The target is a peptidase inhibitor family I36 protein from Streptomyces.

Target sequence: MAGGTGTAGAAEAGPQTASDCPSGWFCVWAGQNYTGRMQKVAGTNEDLTQYAVFQSFKSWYNHGASCDFKWFSEKNHGGSSGIVPRGYKETGSVSRYMKSNTWVNCK

Starting minibinder sequence: QLAAVRFTESQLSSREGARRVLRRFAEAAERGGSSRELRRRAERVEEVLVERYGDDDAAQDLWAVHERPRQ

This is the structural model for those sequences.
Amino acid sequence: MAGGTGTAGAAEAGPQTASDCPSGWFCVWAGQNYTGRMQKVAGTNEDLTQYAVFQSFKSWYNHGASCDFKWFSEKNHGGSSGIVPRGYKETGSVSRYMKSNTWVNCK
Amino acid sequence: QLAAVRFTESQLSSREGARRVLRRFAEAAERGGSSRELRRRAERVEEVLVERYGDDDAAQDLWAVHERPRQ
Repeated sequence: MAGGTGTAGAAEAGPQTASDCPSGWFCVWAGQNYTGRMQKVAGTNEDLTQYAVFQSFKSWYNHGASCDFKWFSEKNHGGSSGIVPRGYKETGSVSRYMKSNTWVNCK
Repeated sequence: QLAAVRFTESQLSSREGARRVLRRFAEAAERGGSSRELRRRAERVEEVLVERYGDDDAAQDLWAVHERPRQ
């Protein structure tokens, strides 16, 4: 299985990831390459477990206006954490989750 | 170097074996950051841990190391 990168769309219109995730939001998709169910969040969230797609997703996009997105593996900003820089979108073969978030490095 | 994080499929035949391989990827990332190829190879081990053994926490820990800003 090739890892980590999305591919261009099929015989229809190409991928529409920017139009699916509105500006100002962080979005996750259940499937690879920004496919399947999508959920989005804005602001700081202490408990993302109420959003099913945030508990098992394979692609994501920080379409935030000015900040990097910081995720946490536990509620209330606990556990492991990582940063998705502003404007970054990623796809992979591994199911990821996050249980809380904030925004950092705002400009 | 990739030789420092090589593994065989038999090392992934148990949860503990797969976790040991994953720790080697984490150690490599901690020492010098991650390369694109190192991350791709680590994904296979992460995938096994998640899909075969249900060990989501181990995969999240490595994801955190790879996603940590360095500069």

All structures here, and all gains, losses and neutral effects, are computed rather than measured.

## Variant 1

Problem: How does the binder fare with E43D in helix 3, plus D56E and P69L in helix 4?

Solution: Predicted binding is reduced. The original residues lie against target V94, Y97 and I83, respectively. The variant has no reliable placement, leaving the cause unclear. The start remains the baseline, the best design so far, on which each variant builds.

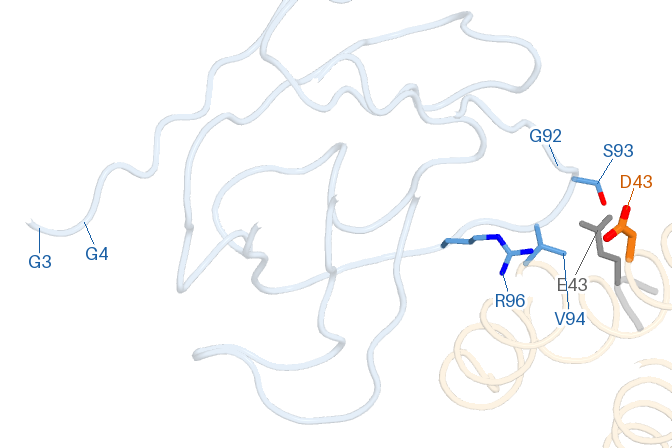
E43D near target S93, V94 and R96, with the old side chain gray, the new one orange and target residues blue. These views use one predicted model apiece and draw its polar contacts as dashes; only those that persist from model to model count as bonds in the text.

## Variant 2

Problem: What do A59W, Q60V and W63Y do in helix 4?

Solution: They are predicted to be damaging. Binder W63 nestles among target F57, W60, W71 and R96, while binder Q60 hydrogen-bonds to target Y97's backbone. The new contacts are uncertain, but valine's side chain cannot make that bond.

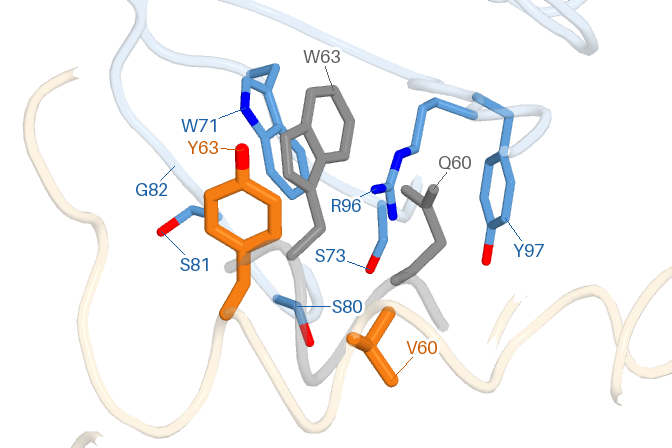
W63Y and Q60V overlaid on the baseline pose, near target W71, R96 and Y97.

## Variant 3

Problem: Where do A59I and P69K, both in helix 4, rank?

Solution: This variant scores above the baseline and replaces it. Binder I59 only grazes target V94 and R96, and K69 gives up proline's contact with target I83. The benefit may be indirect: binder E43 and E47 now rest against target S93, and binder D55 against target Y97.

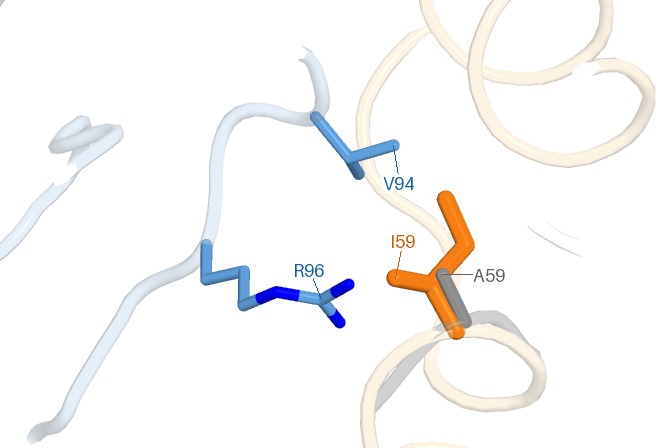
A59I beside target V94 and R96.

## Variant 4

Problem: What follows from pairing E43D with W63F?

Solution: Predicted binding is greatly reduced, with no dependable pose. Both side chains shrink. Aspartate may fall short of glutamate's hydrogen bonds to target S93, and phenylalanine may underfill the target's aromatic pocket.

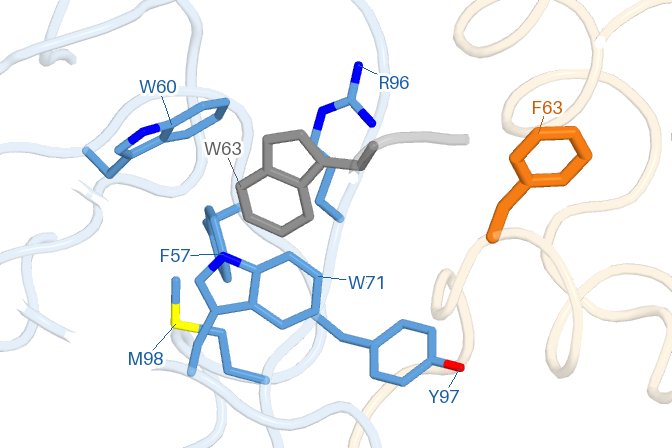
W63F overlaid on the baseline pose, among target F57, W60 and W71.

## Variant 5

Problem: How about E67P in helix 4 and R70G in the following loop?

Solution: The pair scores far below the baseline and cannot be placed reliably. Binder E67 hydrogen-bonds to target W71 and the I83 backbone, and binder R70 forms a salt bridge with target E90. Neither replacement offers that chemistry, and proline may distort the helix.

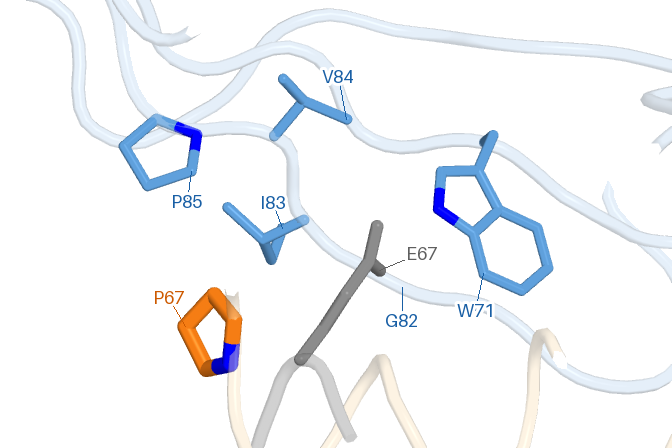
E67P near target W71, G82 and I83.

## Variant 6

Problem: What is the effect of D56R, E67M and K69P in helix 4?

Solution: Predicted binding is essentially unchanged, so the baseline stays. Binder R56 hydrogen-bonds to the target backbone at Q55 and R96, while binder M67 and P69 meet target V84 and P85. Losing binder E67's hydrogen bonds and R70's salt bridge may offset these gains.

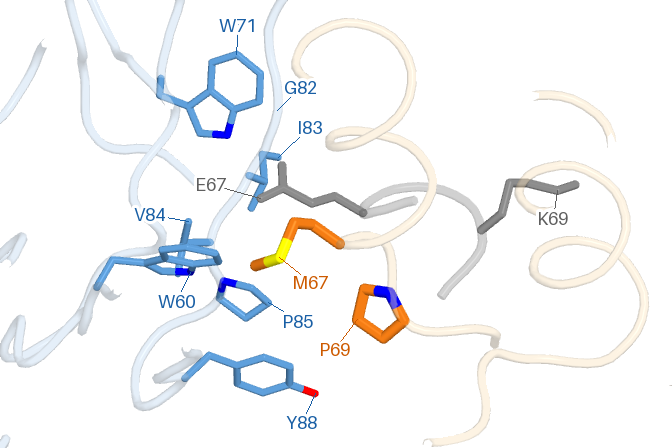
E67M and K69P near target W71, V84 and P85.

## Variant 7

Problem: How does the binder respond to E43N and R70M?

Solution: They are predicted to be very damaging, and the pose is uncertain. Both remove a charge: methionine cannot form a salt bridge with target E90, and the shorter asparagine may miss target S93.

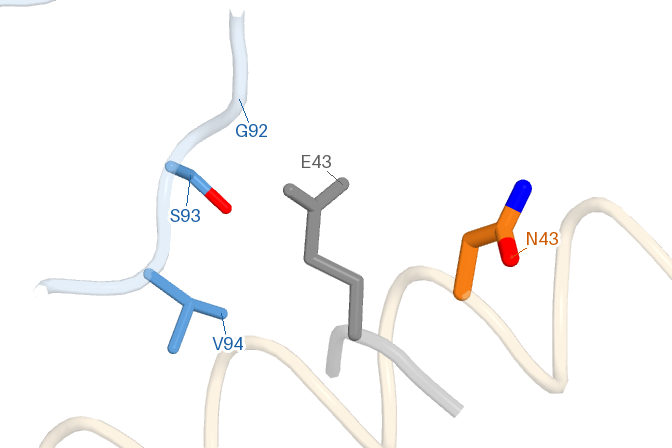
E43N overlaid on the baseline pose, beside target G92, S93 and V94.

## Variant 8

Problem: What happens with Q60W and D61Q, neighbors in helix 4?

Solution: Predicted binding is sharply reduced. The original residues hydrogen-bond to target Y97 and S80, respectively. No trustworthy pose emerges, but bulky tryptophan may fit poorly where glutamine reaches the target backbone.

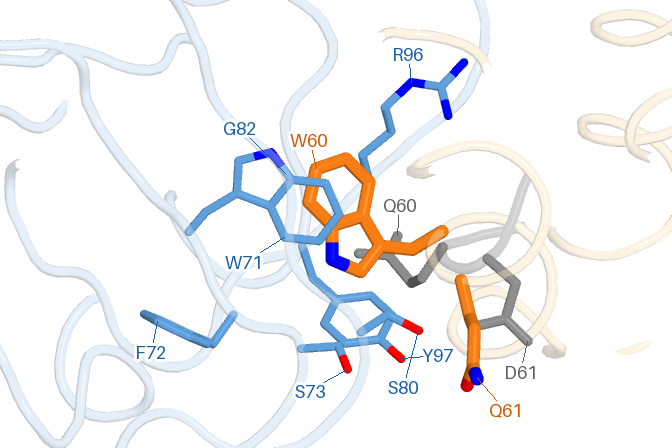
Q60W and D61Q overlaid on the baseline pose, near target S73, S80 and Y97.

## Variant 9

Problem: Where do E67Q and K69L leave the design?

Solution: It scores below the baseline, with its placement unresolved. Glutamine retains glutamate's size and can still hydrogen-bond, and binder K69 has no lasting target partner, so the contacts offer little explanation.

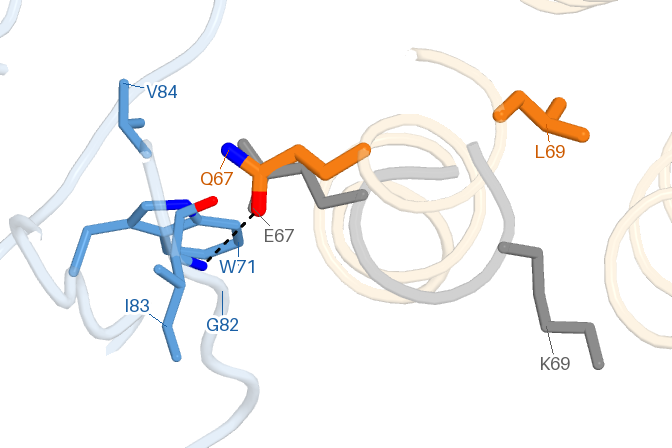
E67Q and K69L near target W71, G82 and I83.

## Variant 10

Problem: What comes of E47R in helix 3, together with D61L and E67M?

Solution: Predicted binding is greatly reduced, and the new contacts are unknown. Arginine reverses the charge beside target S93, and leucine cannot keep aspartate's hydrogen bond to target S80. Either could matter, since E67M also appears in a tolerated combination.

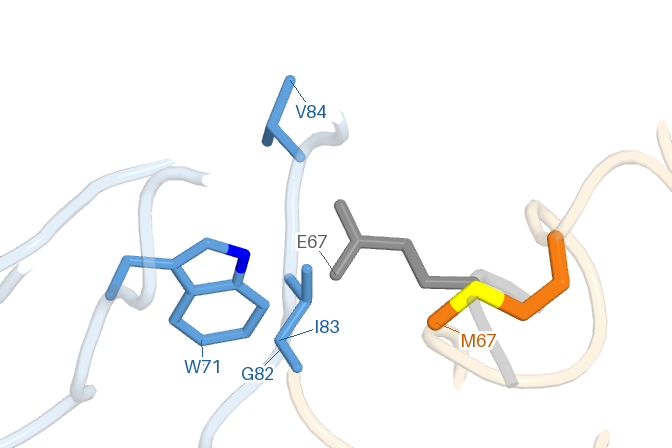
E67M overlaid on the baseline pose, near target W71, G82 and V84.

## Variant 11

Problem: How do D57E, I59A and E67M fare in helix 4?

Solution: Predicted binding is greatly improved, making this the baseline. Binder M67 lies against target W60, W71 and G82, where a flexible, nonpolar side chain plausibly suits the aromatic rings. Binder A59 makes a backbone hydrogen bond to target R96, and binder R70 gains contact with target Y88. Binder E57, however, sits near the like-charged target E74. No single edit can take the credit, and M67's earlier results suggest that context matters.

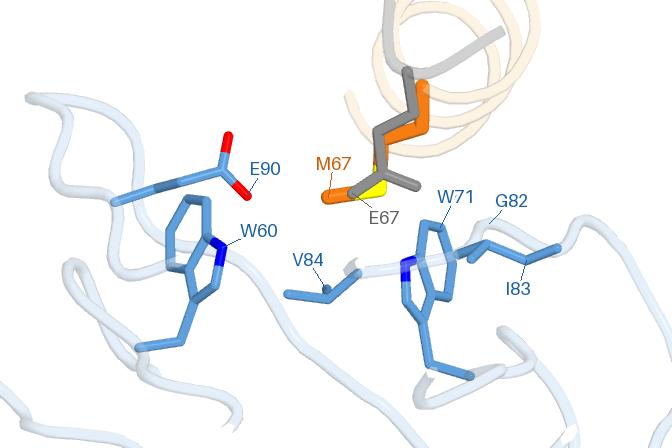
E67M beside target W60, W71 and G82.

## Variant 12

Problem: What do E43T, Q60V and W63L do to this baseline?

Solution: They are predicted to be highly damaging, leaving no credible pose. Leucine lacks tryptophan's broad ring for the target pocket, and valine lacks glutamine's amide for target Y97. Threonine and valine also tend to destabilize helices.

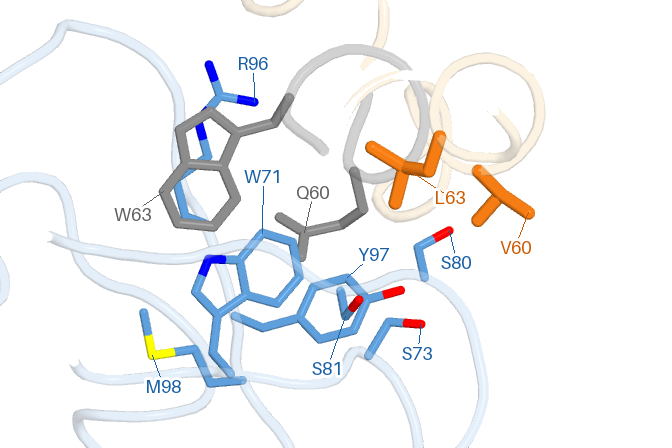
W63L and Q60V overlaid on the baseline pose, near target W71, R96 and Y97.

## Variant 13

Problem: How does a variant with E47Q, D56A and R70P compare?

Solution: It scores far below the baseline. Proline loses arginine's contacts with target I83, Y88 and E90, and alanine only brushes target Y97. Binder position 47 stays peripheral, so the other edits are likelier causes.

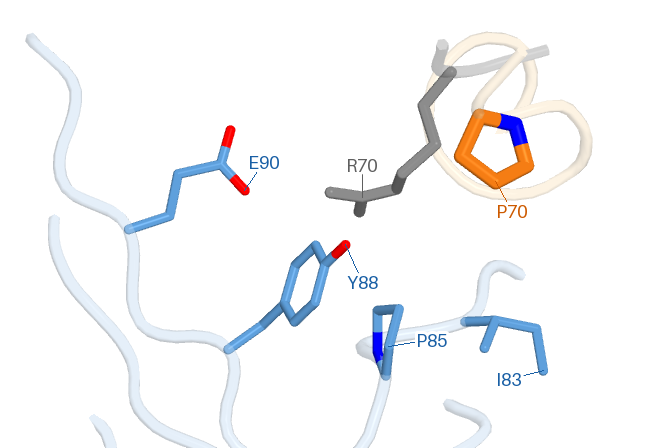
R70P near target I83, Y88 and E90.

## Variant 14

Problem: What if E46D in helix 3 accompanies Q60D and R70Y?

Solution: Predicted binding is strongly reduced. Though the pose is unreliable, salt bridges may be at stake: shortening binder E46 could pull its charge away from target R96, and tyrosine offers target E90 no positive charge.

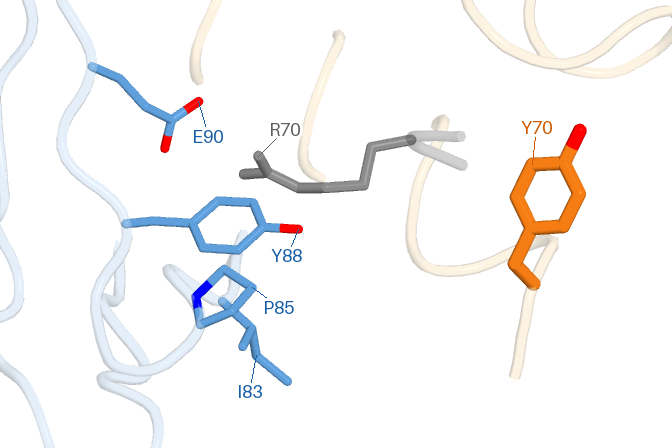
R70Y overlaid on the baseline pose, near target I83, Y88 and E90.

## Variant 15

Problem: What results from E43D with the helix 4 edits E57Y and A64L?

Solution: The set is predicted to be very damaging, with no settled placement. Removing the negative charge near target E74 might help, but leucine may crowd target W71 where alanine fits, and aspartate may not reach target S93.

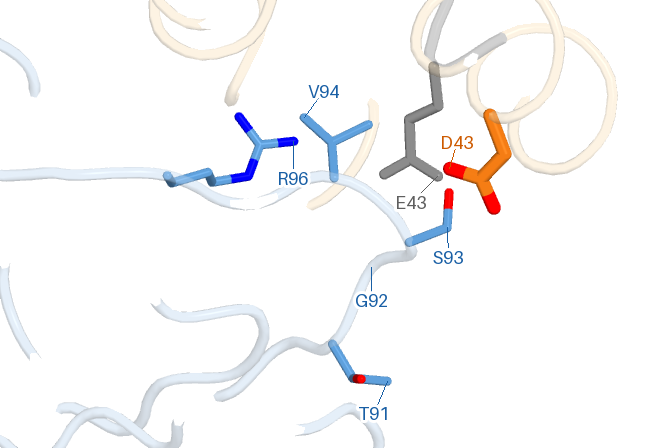
E43D near target S93, V94 and R96.

## Variant 16

Problem: Do Q60N and W63F shift the ranking?

Solution: The variant scores far below the baseline. Asparagine keeps the hydrogen bond to target Y97, but phenylalanine loses target F57 and M98, and binder M67 leaves target W60 and W71. Poorer nonpolar packing is the likely cost.

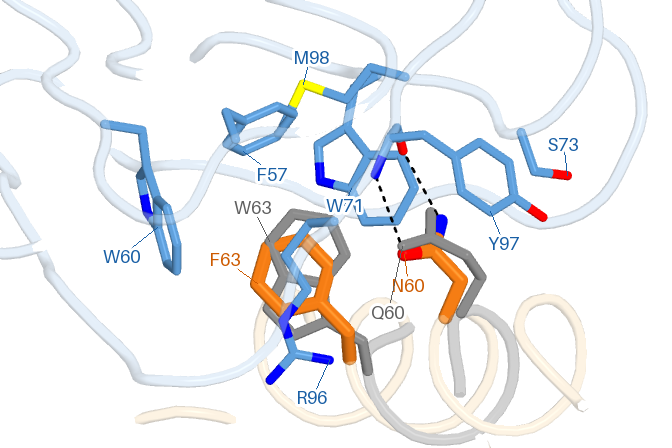
W63F and Q60N among target F57, W60, W71 and Y97.

## Variant 17

Problem: How do E46K, W63F and R70L act together?

Solution: Predicted binding is severely reduced, and the geometry is uncertain. Besides shrinking the ring, the edits put a positive charge where target R96 had an acidic partner and remove the one paired with target E90.

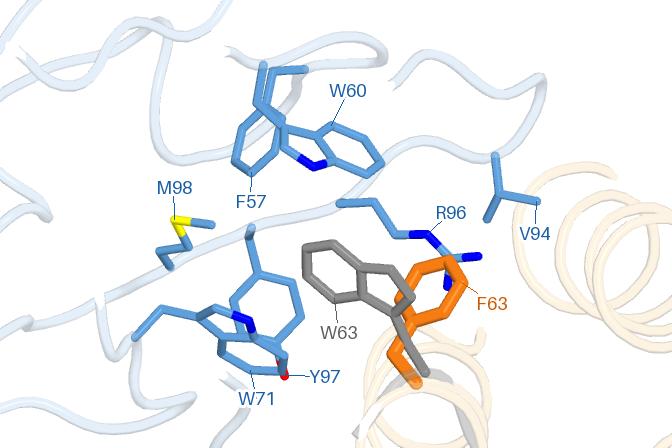
W63F overlaid on the baseline pose, among target F57, W71 and M98.

## Variant 18

Problem: What about V50L in helix 3 with W63F?

Solution: This pair is predicted to be highly damaging. Leucine, like valine, only skims target V94 and S95, while phenylalanine again misses target F57 and M98. That points toward the smaller ring, without isolating it.

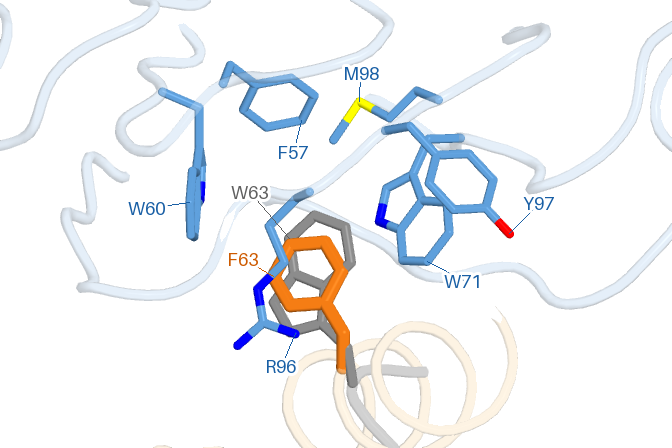
W63F among target F57, W60, W71 and M98.

## Variant 19

Problem: Where does the combination of D61Q, W63F and M67Q land?

Solution: It scores below the baseline. Binder Q61 loses the hydrogen bond to target S80, and phenylalanine covers less of the pocket. Binder Q67 touches target W71 and hydrogen-bonds to target E90, perhaps softening the loss.

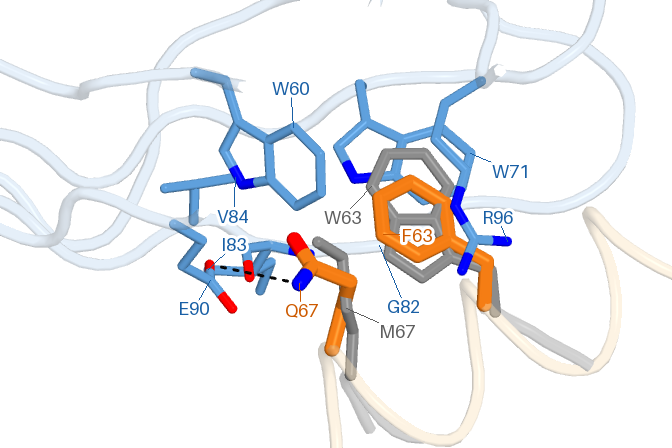
M67Q and W63F near target W60, W71 and E90.

## What the predictions favor

The best design is variant 11, which differs from the start by D57E, E67M and P69K: QLAAVRFTESQLSSREGARRVLRRFAEAAERGGSSRELRRRAERVEEVLVERYGDDEAAQDLWAVHMRKRQ

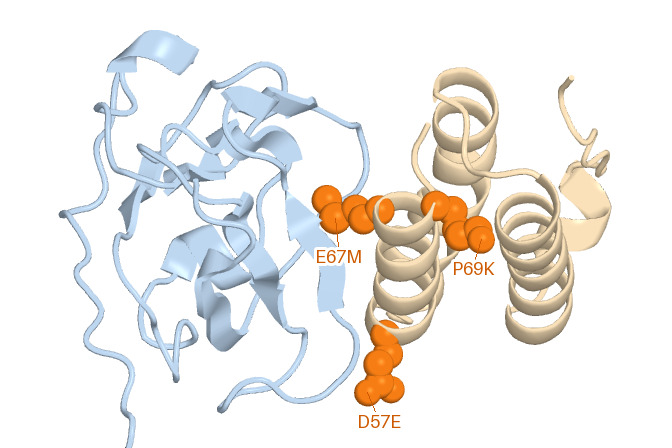
The final complex, with the target pale blue, the binder pale orange and the side chains changed by D57E, E67M and P69K as orange spheres.

The predictions favor tryptophan at binder position 63, spanning target F57, W60, W71, R96 and M98. Beside it, the binder's small A64 and flexible M67 cover target W71, although methionine's value appears to depend on the accompanying edits.

Around this nonpolar center, they favor polar side chains with suitable reach and charge. Binder E43, Q60 and D61 hydrogen-bond to target S93, Y97 and S80, respectively, while binder E46 and R70 form salt bridges with target R96 and E90.

The edits to avoid appear to be a smaller side chain at binder position 63, shorter ones at 43 or 46, and replacements for Q60, D61 or R70. Because every variant combines edits, each of these preferences remains an inference.